A binder for this site on bacterial large ribosomal subunit protein uL10 has to cover a mostly helical surface rich in leucine, isoleucine, alanine and methionine, while accommodating the polar and charged side chains among them. Each effect below rests on a computed score for a modelled interface, and neither structures nor outcomes were confirmed by experiment.

Target sequence: MTGYVVDVNRPSLARKKELVKGYRERIKKANLVIFIDFSGIDAWPMSQLRMGIREKGGEMVVGRNTLFFRAFMDTPVADHEDEVFTGPTAAIFSYGDMVELTKFVVDEIIKKYETTKIKGGYLVEQNQFLSPQEVEAISKLPSREQALAMLIGAIRGPVQKLYSLLRAVPQNLLLTLKAYEEKKKEGGES

Starting binder sequence: SEEEERDEQARKEIAEIILKAEEAGDLPKVAGLLEVVQMGQEVTGDNPRVILTMPRVFLSLVDN

Folding the sequences together gives this model.
């Protein structure tokens, strides 16, 4: 009788530690984390969104803000607690093509459910917090397959394409690039 | 102003990313970086702080 009694104090603390450990393991594997407010999404659509995210190489995790904060405590996300870890929070972890996943989140969640919003993001390798606008910008990039195709095309492409791209750069960025080239020549050749 | 200083810093960081690829002799990567910067300028306007994220993510996509 006594040997099967549940240790009430220990299971509660152990469960919280296990959840935080699980979040930290996901962060180590991910290349991007997107934080959203999922307010207004019913259970059935939410299940469909979880499946879609999984198909795009990701994972949606709904969790308590205090446990998320503990998991992201050592990252720049912690500096934005008021923006990210208030209200309903889902963390969407990307393990594959972060551009494809971000496009899915914007197109199938944010644009479809007016009650939802992106709260921010985290680029894991760069250790960088992303504003909602920066997360949205990721959705406009070419996917990994398209990006690799661009590199293959540039290997075969004429020098004229590079010249066209340089002419499209705003003059202030071009002047910055030219200034760096001049410093490189002065420091490296003489 | 502070906004102009942040914008200029972001432009310098974009330039540094492109120049590192050029210094490595990786011309396809240079071309790809220039294309994604142009895409960002066309879609977001000239907001270099937002645009800076795009070459960073592009590198992560192609280097992995």
């Amino acid at each position: 009788m006594t040997g099967y009694v549940v240790d009430v104090n220990r299971p509660s603390l152990a469960r919280k530690k296990e959840l935080v450990k699980g979040y930290r393991e996901r962060i180590k594997k991910a290349n991007l984390v997107i934080f959203i407010d999922f307010s207004g999404i019913d259970a059935w659509p939410m299940s469909q969104l979880r499946m879609g995210i999984r198909e795009k190489g990701g994972e949606m995790v709904v969790g308590r803000n205090t446990l998320f904060f503990r998991a992201f405590m050592d990252t720049p996300v912690a500096d934005h607690e008021d923006e990210v870890f208030t209200g309903p929070t889902a963390a969407i972890f990307s393990y594959g093509d972060m551009v494809e996943l971000t496009k899915f989140v914007v197109d199938e969640i944010i644009k479809k459910y007016e009650t939802t919003k992106i709260k921010g993001g985290y680029l894991v390798e760069q250790n960088q917090f992303l504003s909602p606008q920066e997360v949205e910008a990721i959705s406009k990039l070419p996917s990994r397959e398209q990006a690799l195709a661009m590199l293959i095309g540039a290997i075969r492409g004429p020098v004229q394409k590079l010249y066209s791209l340089l002419r499209a750069v705003p003059q202030n960025l071009l002047l910055t690039l030219k200034a760096y080239e001049e410093k490189k020549k002065e420091g490296g050749e003489s | 102003s502070e906004e102009e200083e942040r914008d200029e810093q972001a432009r310098k960081e974009i330039a540094e990313i492109i120049l590192k690829a050029e210094e490595a002799g990786d011309l396809p990567k240079v071309a790809g970086l220039l294309e994604v910067v142009q895409m960002g300028q066309e879609v977001t306007g000239d907001n270099p702080r937002v645009i800076l994220t795009m070459p960073r993510v592009f590198l992560s996509l192609v280097d992995n």

The binder began with three helices. The first lay along the target from N172 to K184, the second ran across target residues between K140 and P170, and the third met a nonpolar patch that included the target's M98, I138, L141 and A147.

Trial 1 made the substitution M54R in the third helix, where methionine had rested against the target's A137 and L141. The predicted effect was strongly negative, and the starting design was kept. No reliable binding arrangement emerged, probably because a charged group is costly to bury against these nonpolar residues.

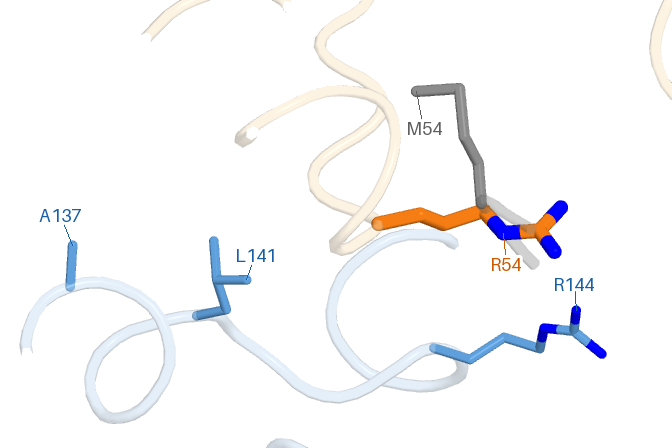
M54R is shown near the target's A137, L141 and R144, with the old side chain gray, the new one orange and target residues blue. In every panel, a dashed line is a polar contact in that particular model; the discussion ignores those that don't recur across predictions.

Trial 2 introduced T53R at the neighbouring position, whose threonine had contacted the target's I138. The variant was inferior by the score and was dropped. It could not be placed on the target with confidence, which suggested that a long, charged side chain fitted poorly where a compact one had sat.

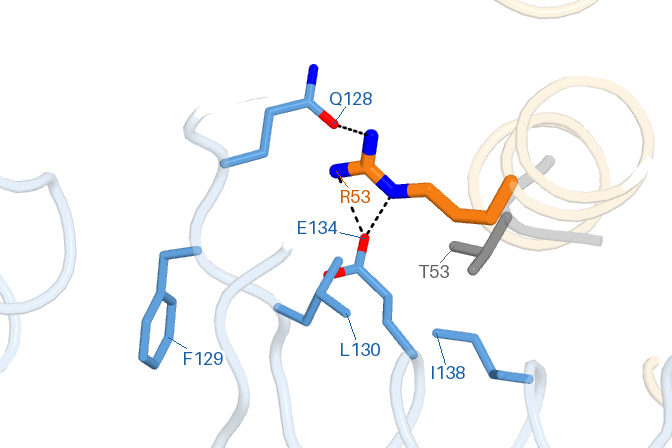
T53R is shown with the target's Q128, F129, L130, E134 and I138.

Trial 3 combined A31I and T44S in the second helix. A31 had only grazed the target's A154, L162 and L165, and T44 had no consistent partner. The pair was predicted to strengthen binding, and both were carried forward in the best design so far. I31 settled against the target's A154, S44 remained out of contact, and the binder's V43 gained contact with the target's A137. The larger isoleucine may have filled space that alanine left open, but neither substitution was tested alone.

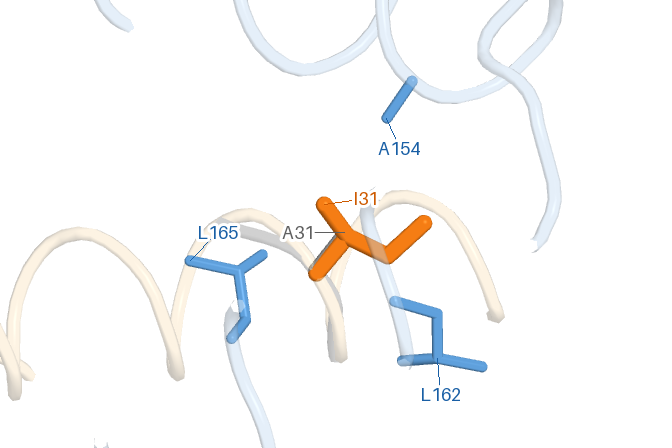
A31I is shown with the target's A154, L162 and L165.

Trial 4 paired E8K with E22Q in the first helix. E8 had made no lasting contact, whereas E22 had formed a salt bridge with the target's K184. The predicted effect was neutral, and neither was retained. Both new residues lacked a steady partner, so the salt bridge appeared dispensable, at least in this combination.

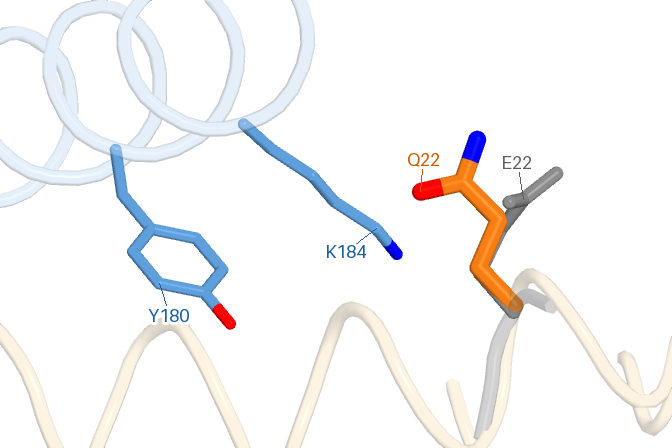
E22Q is shown with the target's Y180 and K184.

Trial 5 made E22I and E35M. Besides E22's salt bridge to the target's K184, this involved the second helix's E35, which had lain against the target's M150 and L165 and paired with its K161. The variant was far inferior by the score and was discarded. No dependable complex was obtained. Since position 22 had tolerated losing its charge, the loss of E35's combined packing and charge pairing was a plausible cause, although isoleucine at 22 could also have contributed.

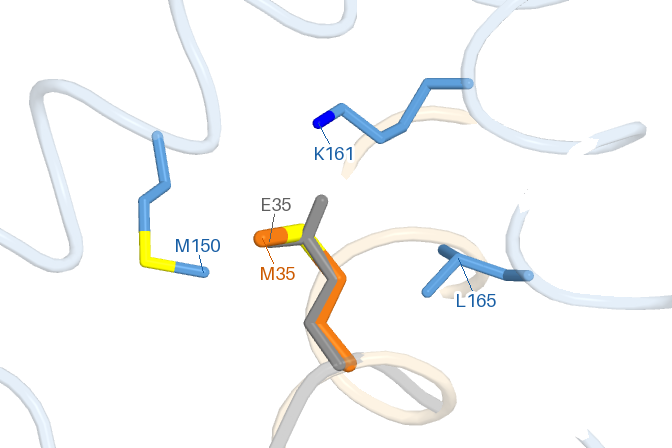
E35M is shown with the target's M150, K161 and L165.

Trial 6 combined E22M with R56G. E22 had paired with the target's K184, while R56, in the third helix, had contacted the target's Q126 and Q128 and hydrogen-bonded to the latter. The pair was predicted to weaken binding greatly and was not kept. The binder's position became uncertain. Glycine cannot make those side-chain contacts and tends to destabilize helices, which could explain the result, but E22M could not be excluded.

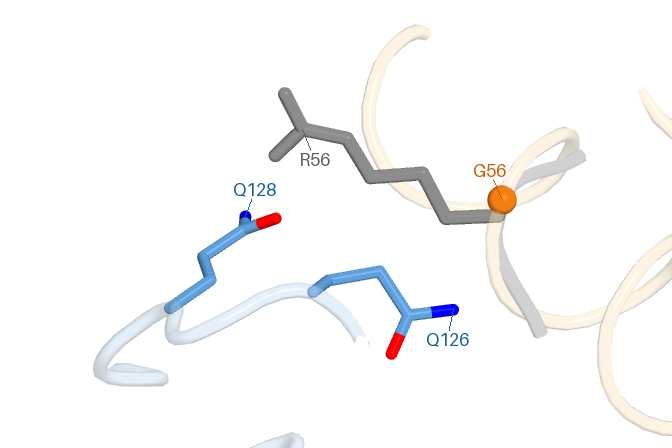
R56G is shown with the target's Q126 and Q128.

Trial 7 tested P28A near the start of the second helix, where proline had touched the target's A154 and I155. The score was essentially unchanged, and proline stayed. Alanine kept the contact with A154 but no longer reached I155, suggesting that the latter added little.

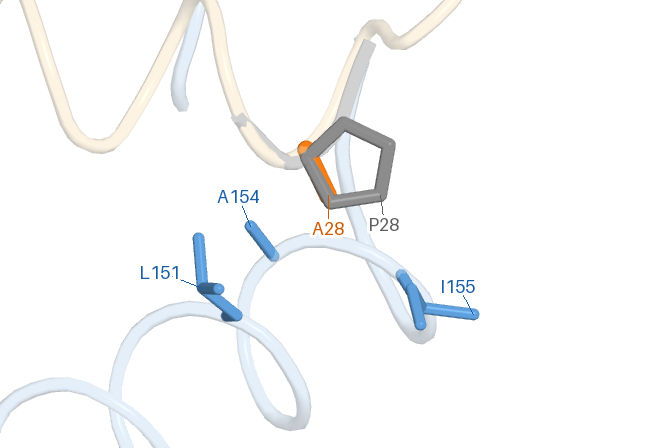
P28A is shown with the target's L151, A154 and I155.

Trial 8 introduced E23A in the first helix. This glutamate had touched the target's K184 in the starting design but had no regular partner in the best design so far. The predicted effect was negligible, and the substitution was not adopted. A23 likewise made no steady contact, although the binder's E35 gained packing against the target's K161. Position 23 seemed to contribute little to the interface.

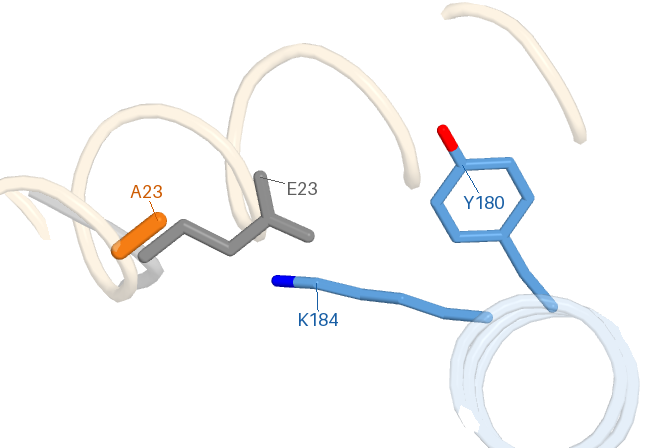
E23A is shown with the target's Y180 and K184.

Trial 9 combined E8H, at a position without a consistent partner, with T53Y, which replaced the threonine lying against the target's I138. The predicted effect was strongly negative, and both were dropped. No credible arrangement was found. Position 8 had tolerated lysine, whereas arginine alone at 53 had been unfavorable, so crowding by tyrosine was the likelier explanation, though it was not isolated.

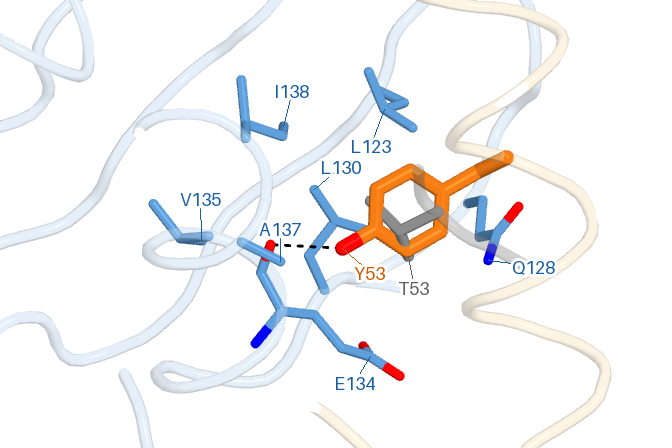
T53Y is shown with the target's L123, Q128, L130, E134, V135, A137 and I138.

Trial 10 made Q38M in the second helix, where glutamine had only brushed the target's L165 and A168. The substitution was predicted to weaken binding and was not retained. M38 found no stable partner, and the binder shifted. Its N47 gained a hydrogen bond to the target's Q133, and its R49 gained one to the backbone of F129 along with packing against E134. Meanwhile, the binder's R11, L19 and L34 lost contact with the target's N172, Y180 and L166, respectively. These losses may have outweighed the gains, but the contacts did not explain the shift itself.

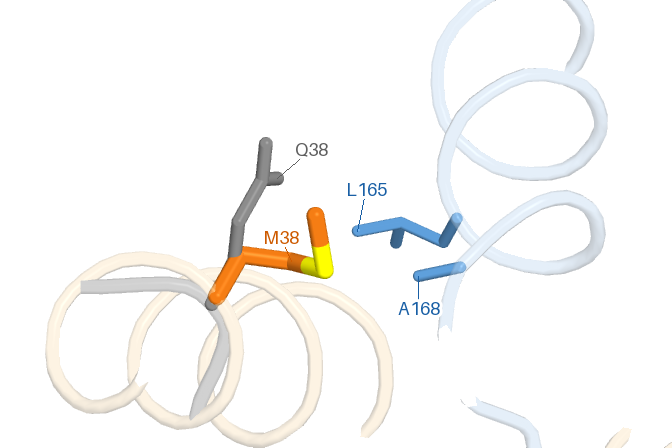
Q38M is shown with the target's L165 and A168.

Trial 11 reversed a charge in the first helix with R11E, replacing an arginine that had rested on the target's N172. The variant was inferior by the score, and the best design so far stood. E11 touched the target's P170 instead. The binder's L27 and I31 reached the target's P158, and its T53 hydrogen-bonded to Q128, but its L19, L34 and V43 lost contact with the target's Y180, L166 and A137. A shorter, negatively charged side chain may have favored a poorer seating of the helices.

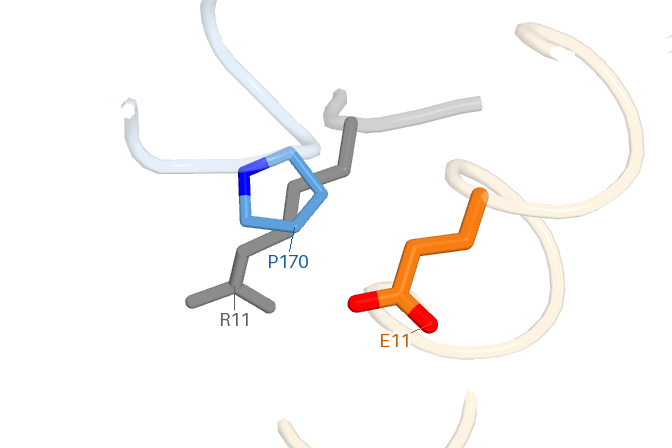
R11E is shown with the target's P170, with the old binder overlaid on the new pose.

Trial 12 replaced the same arginine, and its contact with the target's N172, through R11M. Predicted binding was about the same, so arginine remained. M11 lay against the target's P170, N172 and L173. The binder's N47 gained a hydrogen bond to the target's Q133, and its T53 gained bonds to Q128 and E134, while its N64 lost a backbone hydrogen bond with the target's R144. Positive charge thus seemed unnecessary at position 11, where a long, flexible, neutral side chain served equally well.

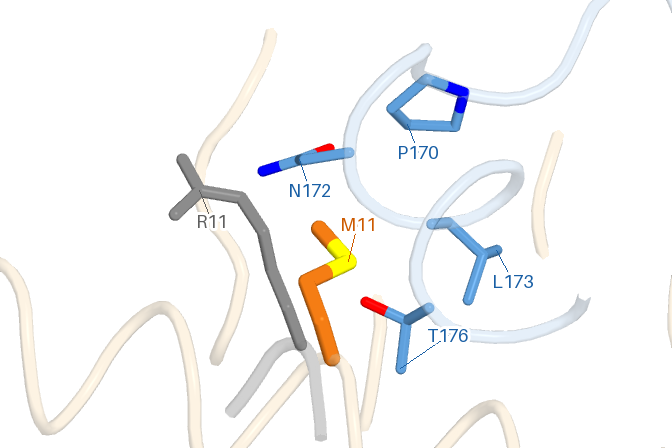
R11M is shown with the target's P170, N172, L173 and T176.

Trial 13 introduced P55V in the third helix, at a proline with no persistent target contact. The variant was far superior by the score and became the best design so far. V55 made no steady contact either. However, the binder's T53 now hydrogen-bonded to the target's Q128 and E134 and packed against E134, while its R56 lost packing against Q128 but kept the hydrogen bond. Proline lacks a backbone NH and distorts helices, so its removal may have let this helix present its binding face better. The T53 bonds were probably not the whole explanation, since they had also appeared with R11M without a net gain.

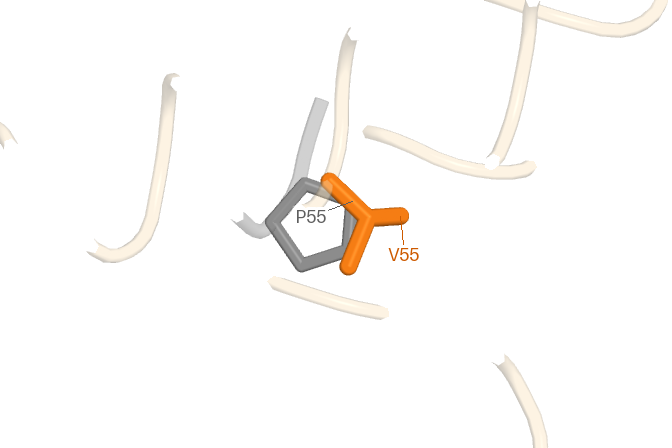
P55V is shown with no target residue close enough to be drawn.

Trial 14 combined R56F and F58L in the same helix. R56 had touched the target's Q126 and hydrogen-bonded to Q128, and F58 had lain against the target's A147 and M150. The pair was predicted to weaken binding sharply and was discarded. No trustworthy placement remained. Phenylalanine cannot supply arginine's hydrogen bond, and leucine covers less surface than an aromatic ring, so either substitution or both could have been responsible.

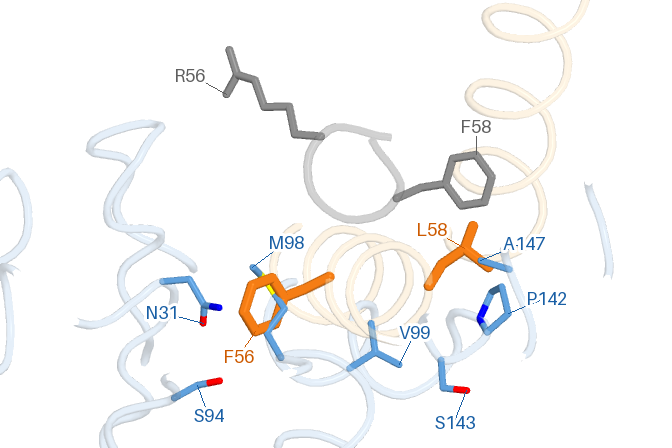
F58L and R56F are shown with the target's N31, S94, M98, V99, P142, S143 and A147, with the variant overlaid on the earlier design's pose.

Trial 15 paired L27P with M54L. L27, in the second helix, had made only marginal contact with the target's L162, while M54 had rested on its A137 and L141. The predicted effect was neutral, and neither was carried forward. P27 touched the target's Y163, and L54 kept both of methionine's partners and added I138. The binder's P28 gained the target's L151, and its M39 exchanged P142 for K140 and L141, while its V43 and T53 lost contact with A137 and I138. Leucine probably preserved the nonpolar character that arginine had disrupted at position 54.

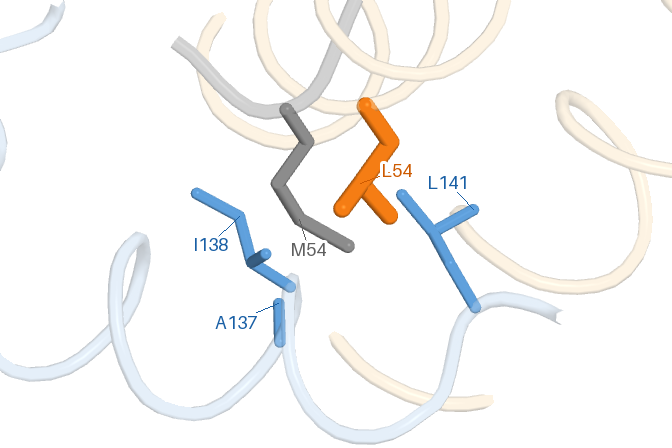
M54L is shown with the target's A137, I138 and L141.

The best design overall came from trial 13 and carried A31I, T44S and P55V. It was far superior to the start by the score, and its interface was predicted with confidence.

Final binder sequence: SEEEERDEQARKEIAEIILKAEEAGDLPKVIGLLEVVQMGQEVSGDNPRVILTMVRVFLSLVDN

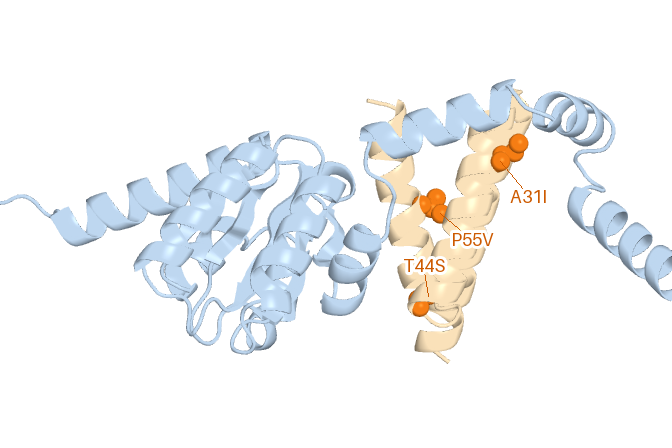
The final complex is shown with the target pale blue, the binder pale orange and the side chains that differ from the start as orange spheres.

The predictions favored an interface carried by the binder's second and third helices. In the third, nonpolar side chains covered the target's hydrophobic patch: methionine or leucine at 54 on A137 and L141, V57 on M98, L123, I138 and L141, F58 on A147 and M150, L61 on V99 and R144, and V62 on A147, L148 and L151. The binder's L61 and N64 also made backbone hydrogen bonds with the target's R144, although positions 57, 61, 62 and 64 were never varied. At the polar edge, the predictions favored a small hydrogen-bonding residue at 53, facing the target's Q128 and E134, and were consistent with keeping R56 beside Q128. In the second helix, the binder's I31, E35, V36, M39 and V43 covered the target's A154, M150, L141, P142 and A137, respectively, with the evidence for I31 and E35 coming from paired substitutions.

The predictions disfavored arginine at binder position 54, bulky residues at 53, methionine at 38 and glutamate at 11, and they cautioned against replacing E35, R56 or F58. Above all, they favored valine over proline at 55, a position that appeared to act through the shape of the binding helix without steadily touching the target.